# Mutations in an antibody Fv designed against ribosomal protein bL21

A glutamine, able to both donate and accept hydrogen bonds, stood out among the valines and leucines of a β-strand surface on bL21, a protein of the bacterial large ribosomal subunit. This surface and an adjoining loop formed the site for a designed antibody Fv. All structures were computed, and the effect of each mutation was inferred from how a prediction model rated the interface, with nothing measured experimentally.

Target sequence: MYAVFANGGKQYKAQVGDTLFLEKIDQDVDSEVTFDQVLLVSDDNNKITVGNPTVAGATIKAKIEKQGKEKKVVTFKYKAKKHYHTKQGHRQPYTRVSIESINV

Starting design: VH: QVQLVQSGAEVKKPGASVKVSCKASGYTFTNYFMHWVRQAPGQGLEWMGYIYPFVDVAKYAQNFQDRVTMTRDTSISTAYMELSRLRSDDTAVYYCARGFFLIGNNSKDYWGQGTTVTVSS VL: DIVMSQSPSSLSASVGDRVTITCKSSQSIINPKKGKVQLAWYQQKPGKSPKLLIYWGSKRESGVPDRFSGSGSGTDFTLTISSLQPEDFATYYCQQIYGSFTFGQGTKLEIK

Here is the predicted structure of the unmutated complex.
């Protein structure tokens, strides 16, 4: 059994027990979060229920395990004629969650 | 801006297969279902199925279930429809169409230009 | 798959006429939890791809003139053009969007 849900403009595939790295969710570690933008559910017999746009009544419960930032990403920019190098760094915030339940 | 560009016209013999491609641009390919719809000359629209590119899940219309395969390549934002064991009544224009309402509030439909498949001896 | 039956298969009308096209589904296509009608209407002109007019039974797509309206419930649905314009000559299709996205057979609208 799995479900697909939307959060922060991105899609995620979830099975119970999965660890997912999501766009930052502003809640404390150990908080439970509920996702109700469930787009698709596949049951244990591969029967697919597709949302329109969401699967009505479906929810995913997850526990926040960590608030963090991705490793620094260094971006090089090249200018056409002279190959100038511009170094930029940033760290993308994320929320690590564990999937506790999928309720259909 | 959203664009769906399909592969060119095909002429096939009965019993062959055809694979039509649909390259998407101007949106996040995995966020929407891709439908395949055909139209025989002088006839109405016939829904063949869809693929959901994010998880590679397809659903087929019952009368195509045993002859159609829908796939995608997310690295090039391209959907494919393959119809096997062609017969003369499969002669039609085949469309890909972006379905509405998977992510966000965008209700706008977009259609490819159509691919003519002619099945003749 | 849910069967969609349109009527009439064709009709002739004059500019300014009120036109009604009907569509019946072989089973209810209302979302049971939200009450939303899972029906769309399309317009197709010769040599062109189809164009969405109406979704959720009655919601007009952006840019569609307000002379187009959709109504109905359960298994019986209508598309109405309140005052036919020259650009409205086309074939019209209903489509259920409840799970298998089947089309009606179409209604060809011709000018007298």
């Amino acid at each position: 059994m799995y479900a697909v849900f939307a959060n922060g403009g991105k899609q995620y595939k979830a099975q119970v027990g999965d660890t997912l790295f999501l766009e930052k969710i502003d809640q404390d570690v150990d908080s439970e979060v509920t996702f109700d933008q469930v787009l698709l559910v596949s049951d244990d017999n591969n029967k697919i229920t597709v949302g329109n746009p969401t699967v009505a009544g479906a929810t995913i419960k997850a526990k926040i395990e960590k608030q963090g930032k991705e490793k620094k990403v260094v971006t090089f920019k090249y200018k056409a004629k002279k190959h100038y190098h511009t170094k930029q760094g940033h760290r993308q915030p994320y929320t690590r969650v564990s999937i506790e339940s999928i309720n259909v | 801006q959203v664009q769906l560009v399909q592969s060119g016209a095909e002429v096939k013999k009965p019993g062959a297969s055809v694979k039509v491609s649909c390259k998407a641009s101007g949106y996040t390919f995995t966020n929407y279902f891709m439908h395949w719809v055909r139209q025989a000359p002088g006839q109405g629209l016939e829904w063949m199925g869809y693929i959901y590119p994010f998880v590679d899940v397809a659903k087929y219309a019952q009368n195509f279930q045993d002859r159609v395969t829908m796939t995608r390549d997310t690295s090039i934002s391209t959907a494919y429809m393959e119809l096997s064991r062609l017969r003369s009544d499969d002669t039609a224009v085949y469309y890909c169409a972006r379905g509405f309402f998977l992510i966000g509030n965008n209700s706008k439909d977009y259609w490819g230009q159509g691919t003519t498949v002619t099945v003749s001896s | 798959d849910i069967v969609m039956s349109q009527s009439p298969s064709s009709l002739s009308a004059s500019v300014g006429d009120r036109v009604t096209i009907t569509c019946k589904s072989s089973q209810s296509i209302i979302n049971p939890k939200k009450g939303k009608v899972q029906l769309a209407w399309y317009q197709q002109k010769p040599g062109k791809s189809p164009k969405l007019l109406i979704y959720w039974g009655s919601k007009r797509e952006s840019g569609v003139p307000d002379r187009f309206s959709g109504s109905g419930s359960g298994t019986d649905f209508t598309l109405t053009i309140s005052s036919l314009q020259p650009e409205d000559f086309a074939t019209y299709y209903c489509q259920q969007i409840y799970g298998s996205f089947t089309f009606g057979q179409g209604t060809k609208l011709e000018i007298k």

HC and LC mark residues of the antibody's heavy and light chains, numbered sequentially along each chain rather than by an antibody scheme. In the starting model, HC Tyr52, Phe54, Val55 and Val57, all in the CDR-H2 loop, covered target Val4, Gln11, Tyr12, Leu40 and Ile48. Target Gln11 formed hydrogen bonds with HC Tyr52, HC Asn31 and the backbone of HC Thr30. HC Phe33 rested on target Val50, and HC Ile103 on target Gln11 and Leu39. At the target loop, LC Gln38 and the backbone of LC Ile97 hydrogen-bonded to target Asn52, while LC Lys33 lay against target Ala56.

Step 1. LC Val37Asn, in CDR-L1, made predicted binding weaker than in the starting design. Neither the valine nor the more polar asparagine kept a stable contact with the target. Elsewhere, HC Tyr50 came to rest on target Val50, and the backbone of HC Thr30 lost its hydrogen bond to target Gln11. These shifts suggested an indirect effect on how the Fv sat, although they did not establish a cause. The mutation was dropped.

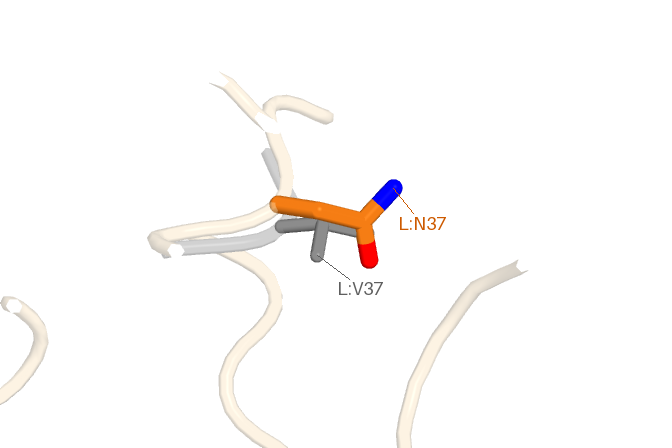
LC Val37Asn is shown with the old side chain in gray and the new one in orange; target residues, blue in the close-ups, are too distant to appear here. Dashes in these pictures mark polar contacts in a single prediction; a bond that most other predictions lack is treated as absent in the text.

Step 2. With LC Lys34Ser + Gln38Tyr, both in CDR-L1, predicted affinity decreased sharply. LC Lys34 had only grazed target Thr54, whereas LC Gln38 had hydrogen-bonded to target Asn52. The variant could not be placed reliably on the target, so its new contacts were unknown. The pair removed a positive charge and put an aromatic ring in place of an amide, and the loss could not be assigned to either change alone. The starting design remained the best design so far.

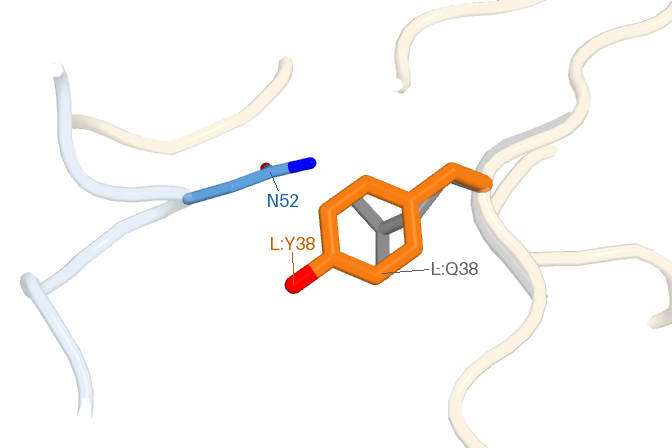
LC Gln38Tyr is shown beside target Asn52, with the variant overlaid on the earlier design's pose.

Step 3. HC Tyr52Val + LC Gln38Leu, in CDR-H2 and CDR-L1, was predicted to be very harmful. HC Tyr52 had lain against target Val4, Gln11 and Leu40 and hydrogen-bonded to that glutamine, while LC Gln38 had bonded to target Asn52. No dependable binding arrangement emerged for the variant. Valine and leucine side chains cannot form hydrogen bonds, and valine has much less reach than tyrosine, so the pair may have loosened both chains' hold at once. Neither mutation was kept.

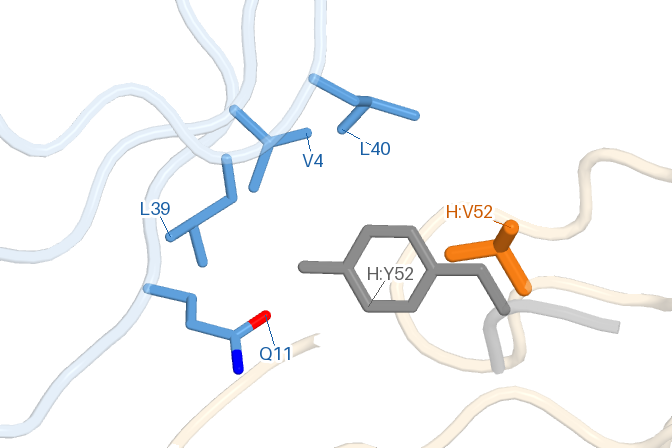
HC Tyr52Val is shown with target Val4, Gln11, Leu39 and Leu40.

Step 4. After HC Val57Asp, in CDR-H2, predicted binding was far weaker. The valine had made a nonpolar contact with target Ile48, and with aspartate the position of the Fv became uncertain. A carboxylate is costly to remove from water, and an isoleucine offers it no compensating partner, which probably explained the loss. The valine was retained.

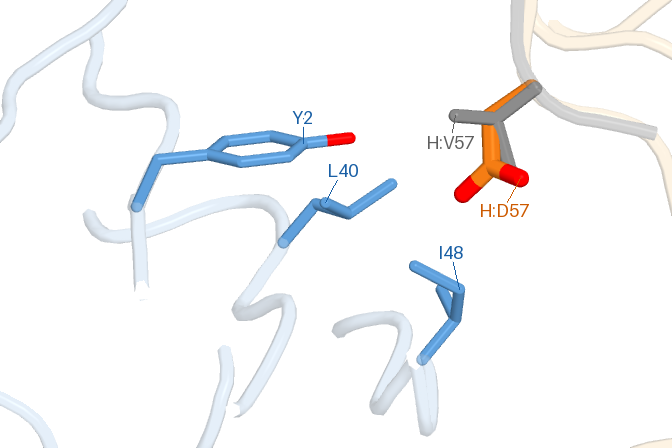
HC Val57Asp is overlaid on the earlier design's pose, with target Tyr2, Leu40 and Ile48.

Step 5. HC Phe101Arg, in CDR-H3, increased predicted affinity. The phenylalanine had made only glancing contact with target Pro53, and the arginine did the same, so the contacts did not explain the gain. One possibility was that a flexible, charged side chain suited this lightly engaged position better than a hydrophobic ring. The variant became the best design so far.

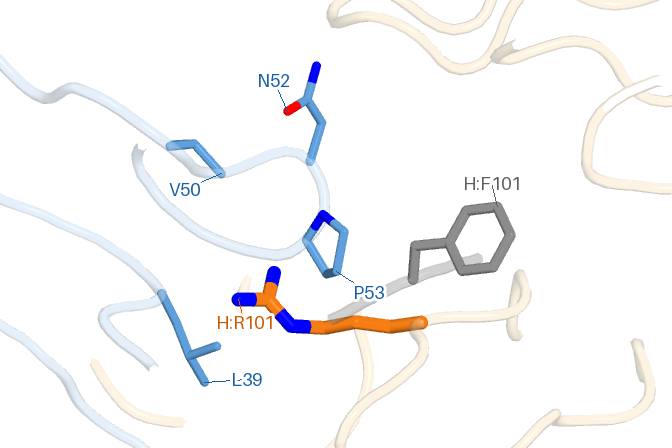
HC Phe101Arg is shown with target Leu39, Val50, Asn52 and Pro53.

Step 6. Adding HC Ala58Thr, in CDR-H2, made predicted binding stronger. Neither residue touched the target consistently, and the only contact change was that HC Ile103 no longer lay against target Gln11. The β-branched threonine might have steadied the backbone next to HC Val57, but the contacts gave no direct reason for the improvement. The mutation was carried forward with HC Phe101Arg.

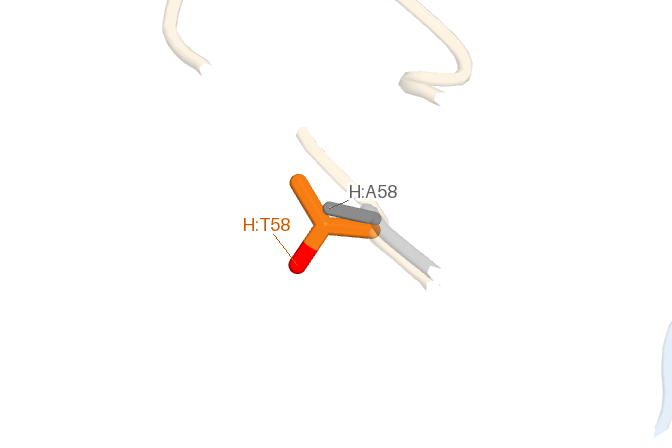
HC Ala58Thr is shown with no target residue near enough to be drawn.

Step 7. HC Tyr52Phe, in CDR-H2, caused a large decrease in predicted affinity. In the best design so far, the tyrosine hydrogen-bonded to target Gln11 and pressed against both that residue and target Leu40. Phenylalanine merely brushed the leucine. Because the two side chains differ only by a hydroxyl group, the result suggested that the hydrogen bond both contributed directly and held the ring in place for its other contacts. The tyrosine stayed.

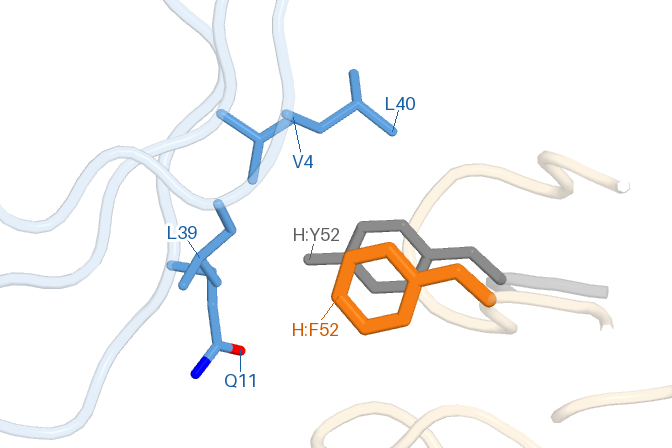
HC Tyr52Phe is shown with target Val4, Gln11, Leu39 and Leu40.

Step 8. HC Phe54His, also in CDR-H2, was predicted to be strongly harmful. The phenyl ring had spanned target Val4, Gln11 and Tyr12, and the histidine variant had no reliable placement. Histidine is also a flat ring, but it is smaller and more polar, so this patch appeared to need more than aromatic character alone. The mutation was discarded.

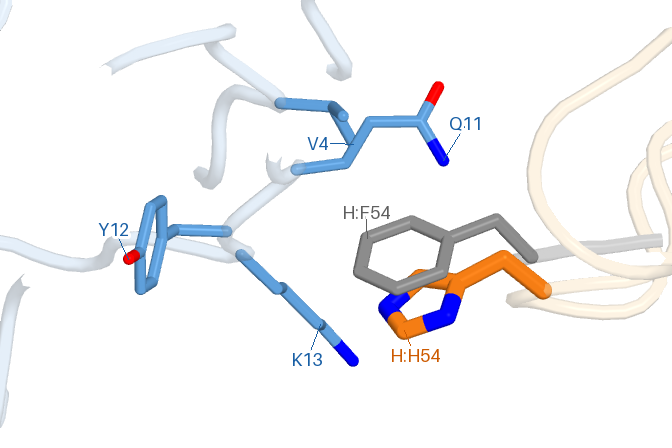
HC Phe54His is overlaid on the earlier design's pose, with target Val4, Gln11, Tyr12 and Lys13.

Step 9. HC Ile103Ser, in CDR-H3, left predicted binding essentially unchanged. The isoleucine had rested on target Leu39, whereas the small, polar serine made no lasting contact. Meanwhile, HC Arg101 settled against target Leu39 and formed hydrogen bonds to the backbones of target Leu39 and Gly51. The arginine may therefore have compensated for the missing isoleucine. With no net gain, the mutation was not carried forward.

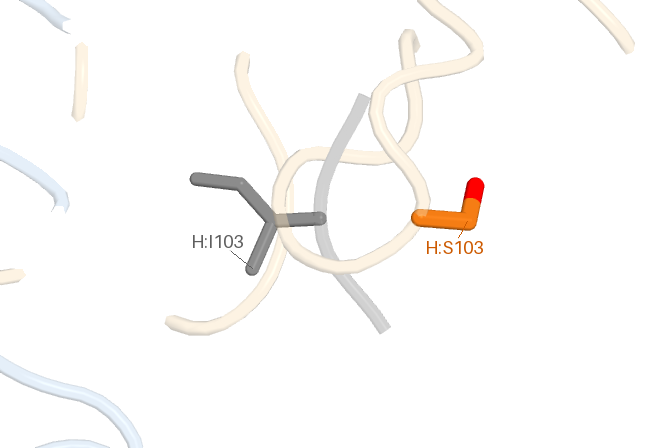
HC Ile103Ser is shown with the earlier binder overlaid on the new pose and no target residue within drawing distance.

Step 10. HC Gly104Leu + LC Gln38Tyr, in CDR-H3 and CDR-L1, was predicted to be helpful. HC position 104 made no persistent target contact as either glycine or leucine. LC Gln38 by now only skimmed target Asn52, whereas the tyrosine lay against that residue and hydrogen-bonded to its backbone. This made the tyrosine a plausible contributor, but the leucine could also have helped by restricting a flexible loop, and neither was tested alone. The same tyrosine had been part of the unfavorable pair in step 2, so the accompanying mutation or the intervening changes evidently mattered. Both mutations entered the best design so far.

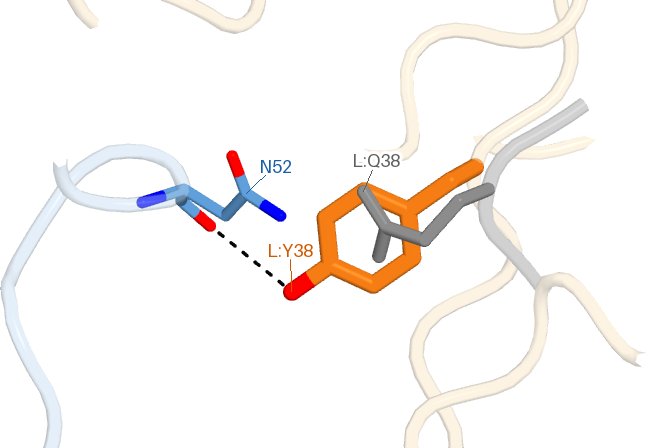
LC Gln38Tyr is shown next to target Asn52.

Step 11. HC Asn105Arg + LC Lys36Met, in CDR-H3 and CDR-L1, was predicted to be harmless but brought no clear benefit. Neither side chain at HC position 105 engaged the target steadily. LC Lys36 had lightly touched target Asn52 and Pro53, and the methionine made fuller contact with the proline. That nonpolar pairing was chemically reasonable, but it was either too minor to matter or offset by other effects of the pair. The best design so far was unchanged.

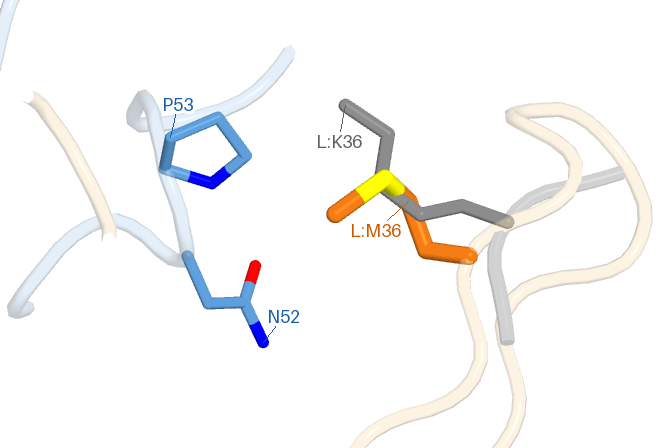
LC Lys36Met is shown with target Asn52 and Pro53.

Step 12. With HC Phe54Asn, in CDR-H2, predicted binding became much weaker. The phenylalanine at this stage reached target Lys13 as well as Val4, Gln11 and Tyr12, and its replacement left the complex poorly defined. Asparagine could in principle hydrogen-bond to a glutamine, but its short amide probably could not replace the broad nonpolar face of the ring. The mutation was rejected.

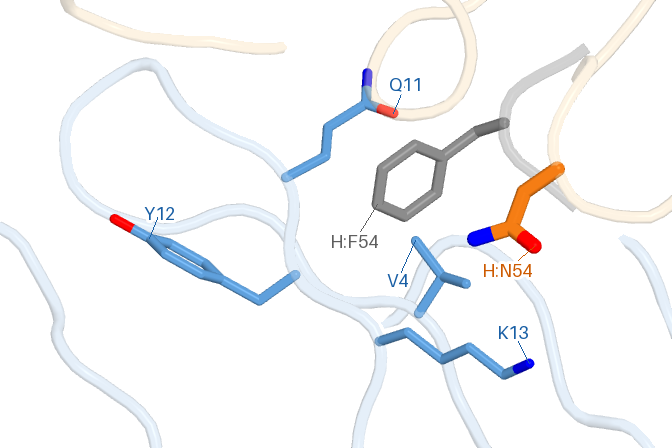
HC Phe54Asn is shown with target Val4, Gln11, Tyr12 and Lys13.

Step 13. HC Phe54Ser, at the same position, decreased predicted affinity steeply. It removed the ring that had covered target Val4, Gln11, Tyr12 and Lys13, and no trustworthy model of the complex resulted. Histidine, asparagine and serine are all smaller and more polar than phenylalanine, so their shared outcome pointed to a need for hydrophobic bulk, without separating size from polarity. HC Phe54 was kept.

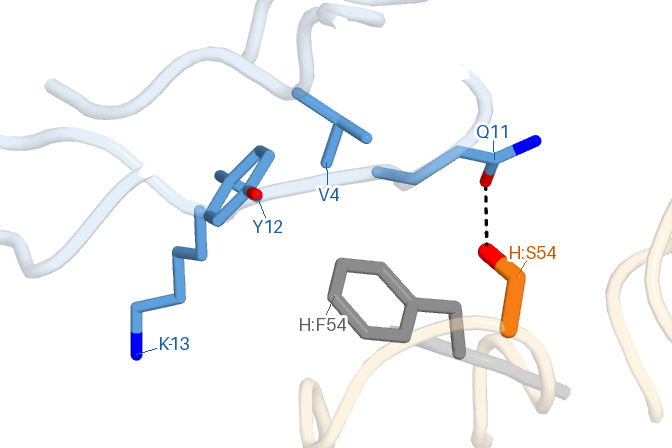
HC Phe54Ser is shown with target Val4, Gln11, Tyr12 and Lys13.

Step 14. For HC Tyr52Lys + LC Tyr98Phe, in CDR-H2 and CDR-L3, predicted binding was far weaker. HC Tyr52 had supplied its hydrogen bond to target Gln11 and its ring contacts with Gln11 and Leu40, while LC Tyr98 had only marginal contact with target Asn52. The variant's contacts could not be determined with confidence. Given step 7, exchanging the HC tyrosine for a flexible, charged lysine was the likelier cause, although the LC mutation was not tested separately. Both were dropped.

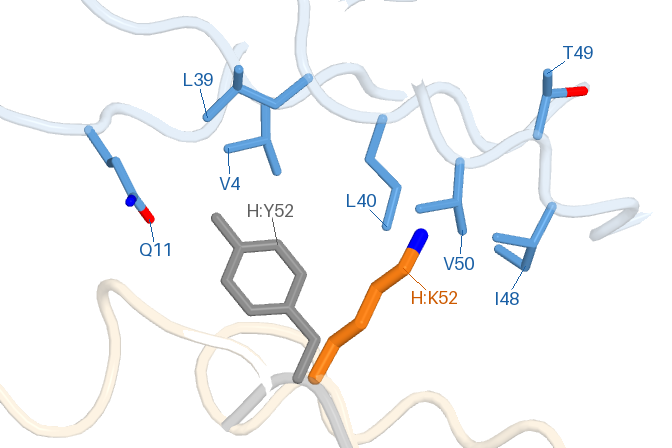
HC Tyr52Lys is overlaid on the earlier design's pose, with target residues including Val4, Gln11, Leu40 and Val50.

Step 15. HC Val55Asp + Leu102Trp, in CDR-H2 and CDR-H3, was predicted to be severely harmful. HC Val55 had sat against target Tyr2 and Val4, and HC Leu102 had just reached target Asn52 and Pro53. The variant lacked a convincing position on the target. As in step 4, an aspartate replaced a valine facing a largely nonpolar surface, but the bulky tryptophan might also have crowded the target loop. The two effects could not be separated, and neither mutation was retained.

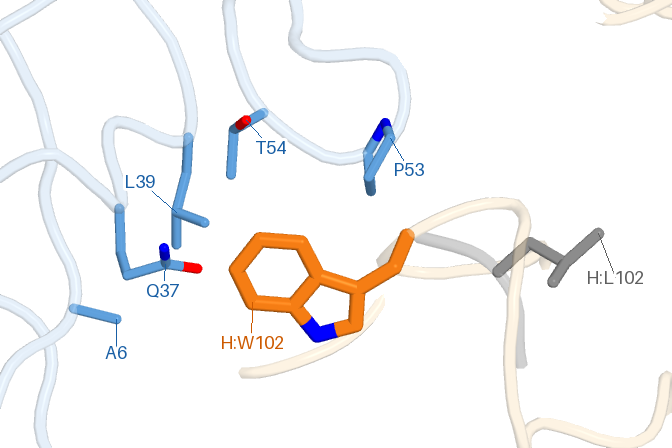
HC Leu102Trp is shown with target Ala6, Gln37, Leu39, Pro53 and Thr54.

The best design overall came from step 10 and carried HC Ala58Thr + HC Phe101Arg + HC Gly104Leu + LC Gln38Tyr. Its predicted binding was far stronger than that of the starting design, and its interface was modelled with confidence.

Final design: VH: QVQLVQSGAEVKKPGASVKVSCKASGYTFTNYFMHWVRQAPGQGLEWMGYIYPFVDVTKYAQNFQDRVTMTRDTSISTAYMELSRLRSDDTAVYYCARGFRLILNNSKDYWGQGTTVTVSS VL: DIVMSQSPSSLSASVGDRVTITCKSSQSIINPKKGKVYLAWYQQKPGKSPKLLIYWGSKRESGVPDRFSGSGSGTDFTLTISSLQPEDFATYYCQQIYGSFTFGQGTKLEIK

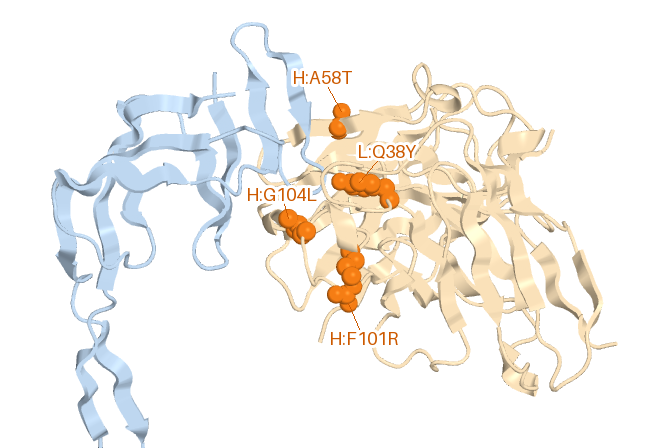
The whole final complex is shown with the target in pale blue, the binder in pale orange and the side chains that differ from the start as orange spheres.

Taken together, the predictions favored a binder that covered the target's strands with a hydrophobic CDR-H2 and offered a well-placed hydrogen bond to target Gln11. At HC position 52 they favored tyrosine, with its hydroxyl bonded to that glutamine and its ring against target Leu40. At HC position 54 they favored a large nonpolar ring across target Val4, Gln11, Tyr12 and Lys13. Compact nonpolar side chains completed this patch, with HC Val55 on target Tyr2 and Val4 and HC Val57 on target Leu40 and Ile48. HC Phe33, which was never varied, covered target Val50, and LC Tyr38, favored in combination with HC Leu104, engaged target Asn52 and its backbone.

The predictions argued against removing the hydroxyl of HC Tyr52, making HC Phe54 smaller and more polar, or putting aspartate against the nonpolar strand surface, most clearly at HC position 57. Asparagine at LC position 37 was also disfavored despite having no stable target contact. The predicted gains came from keeping the central CDR-H2 contact residues and changing positions around them, including threonine at HC position 58 and arginine at HC position 101.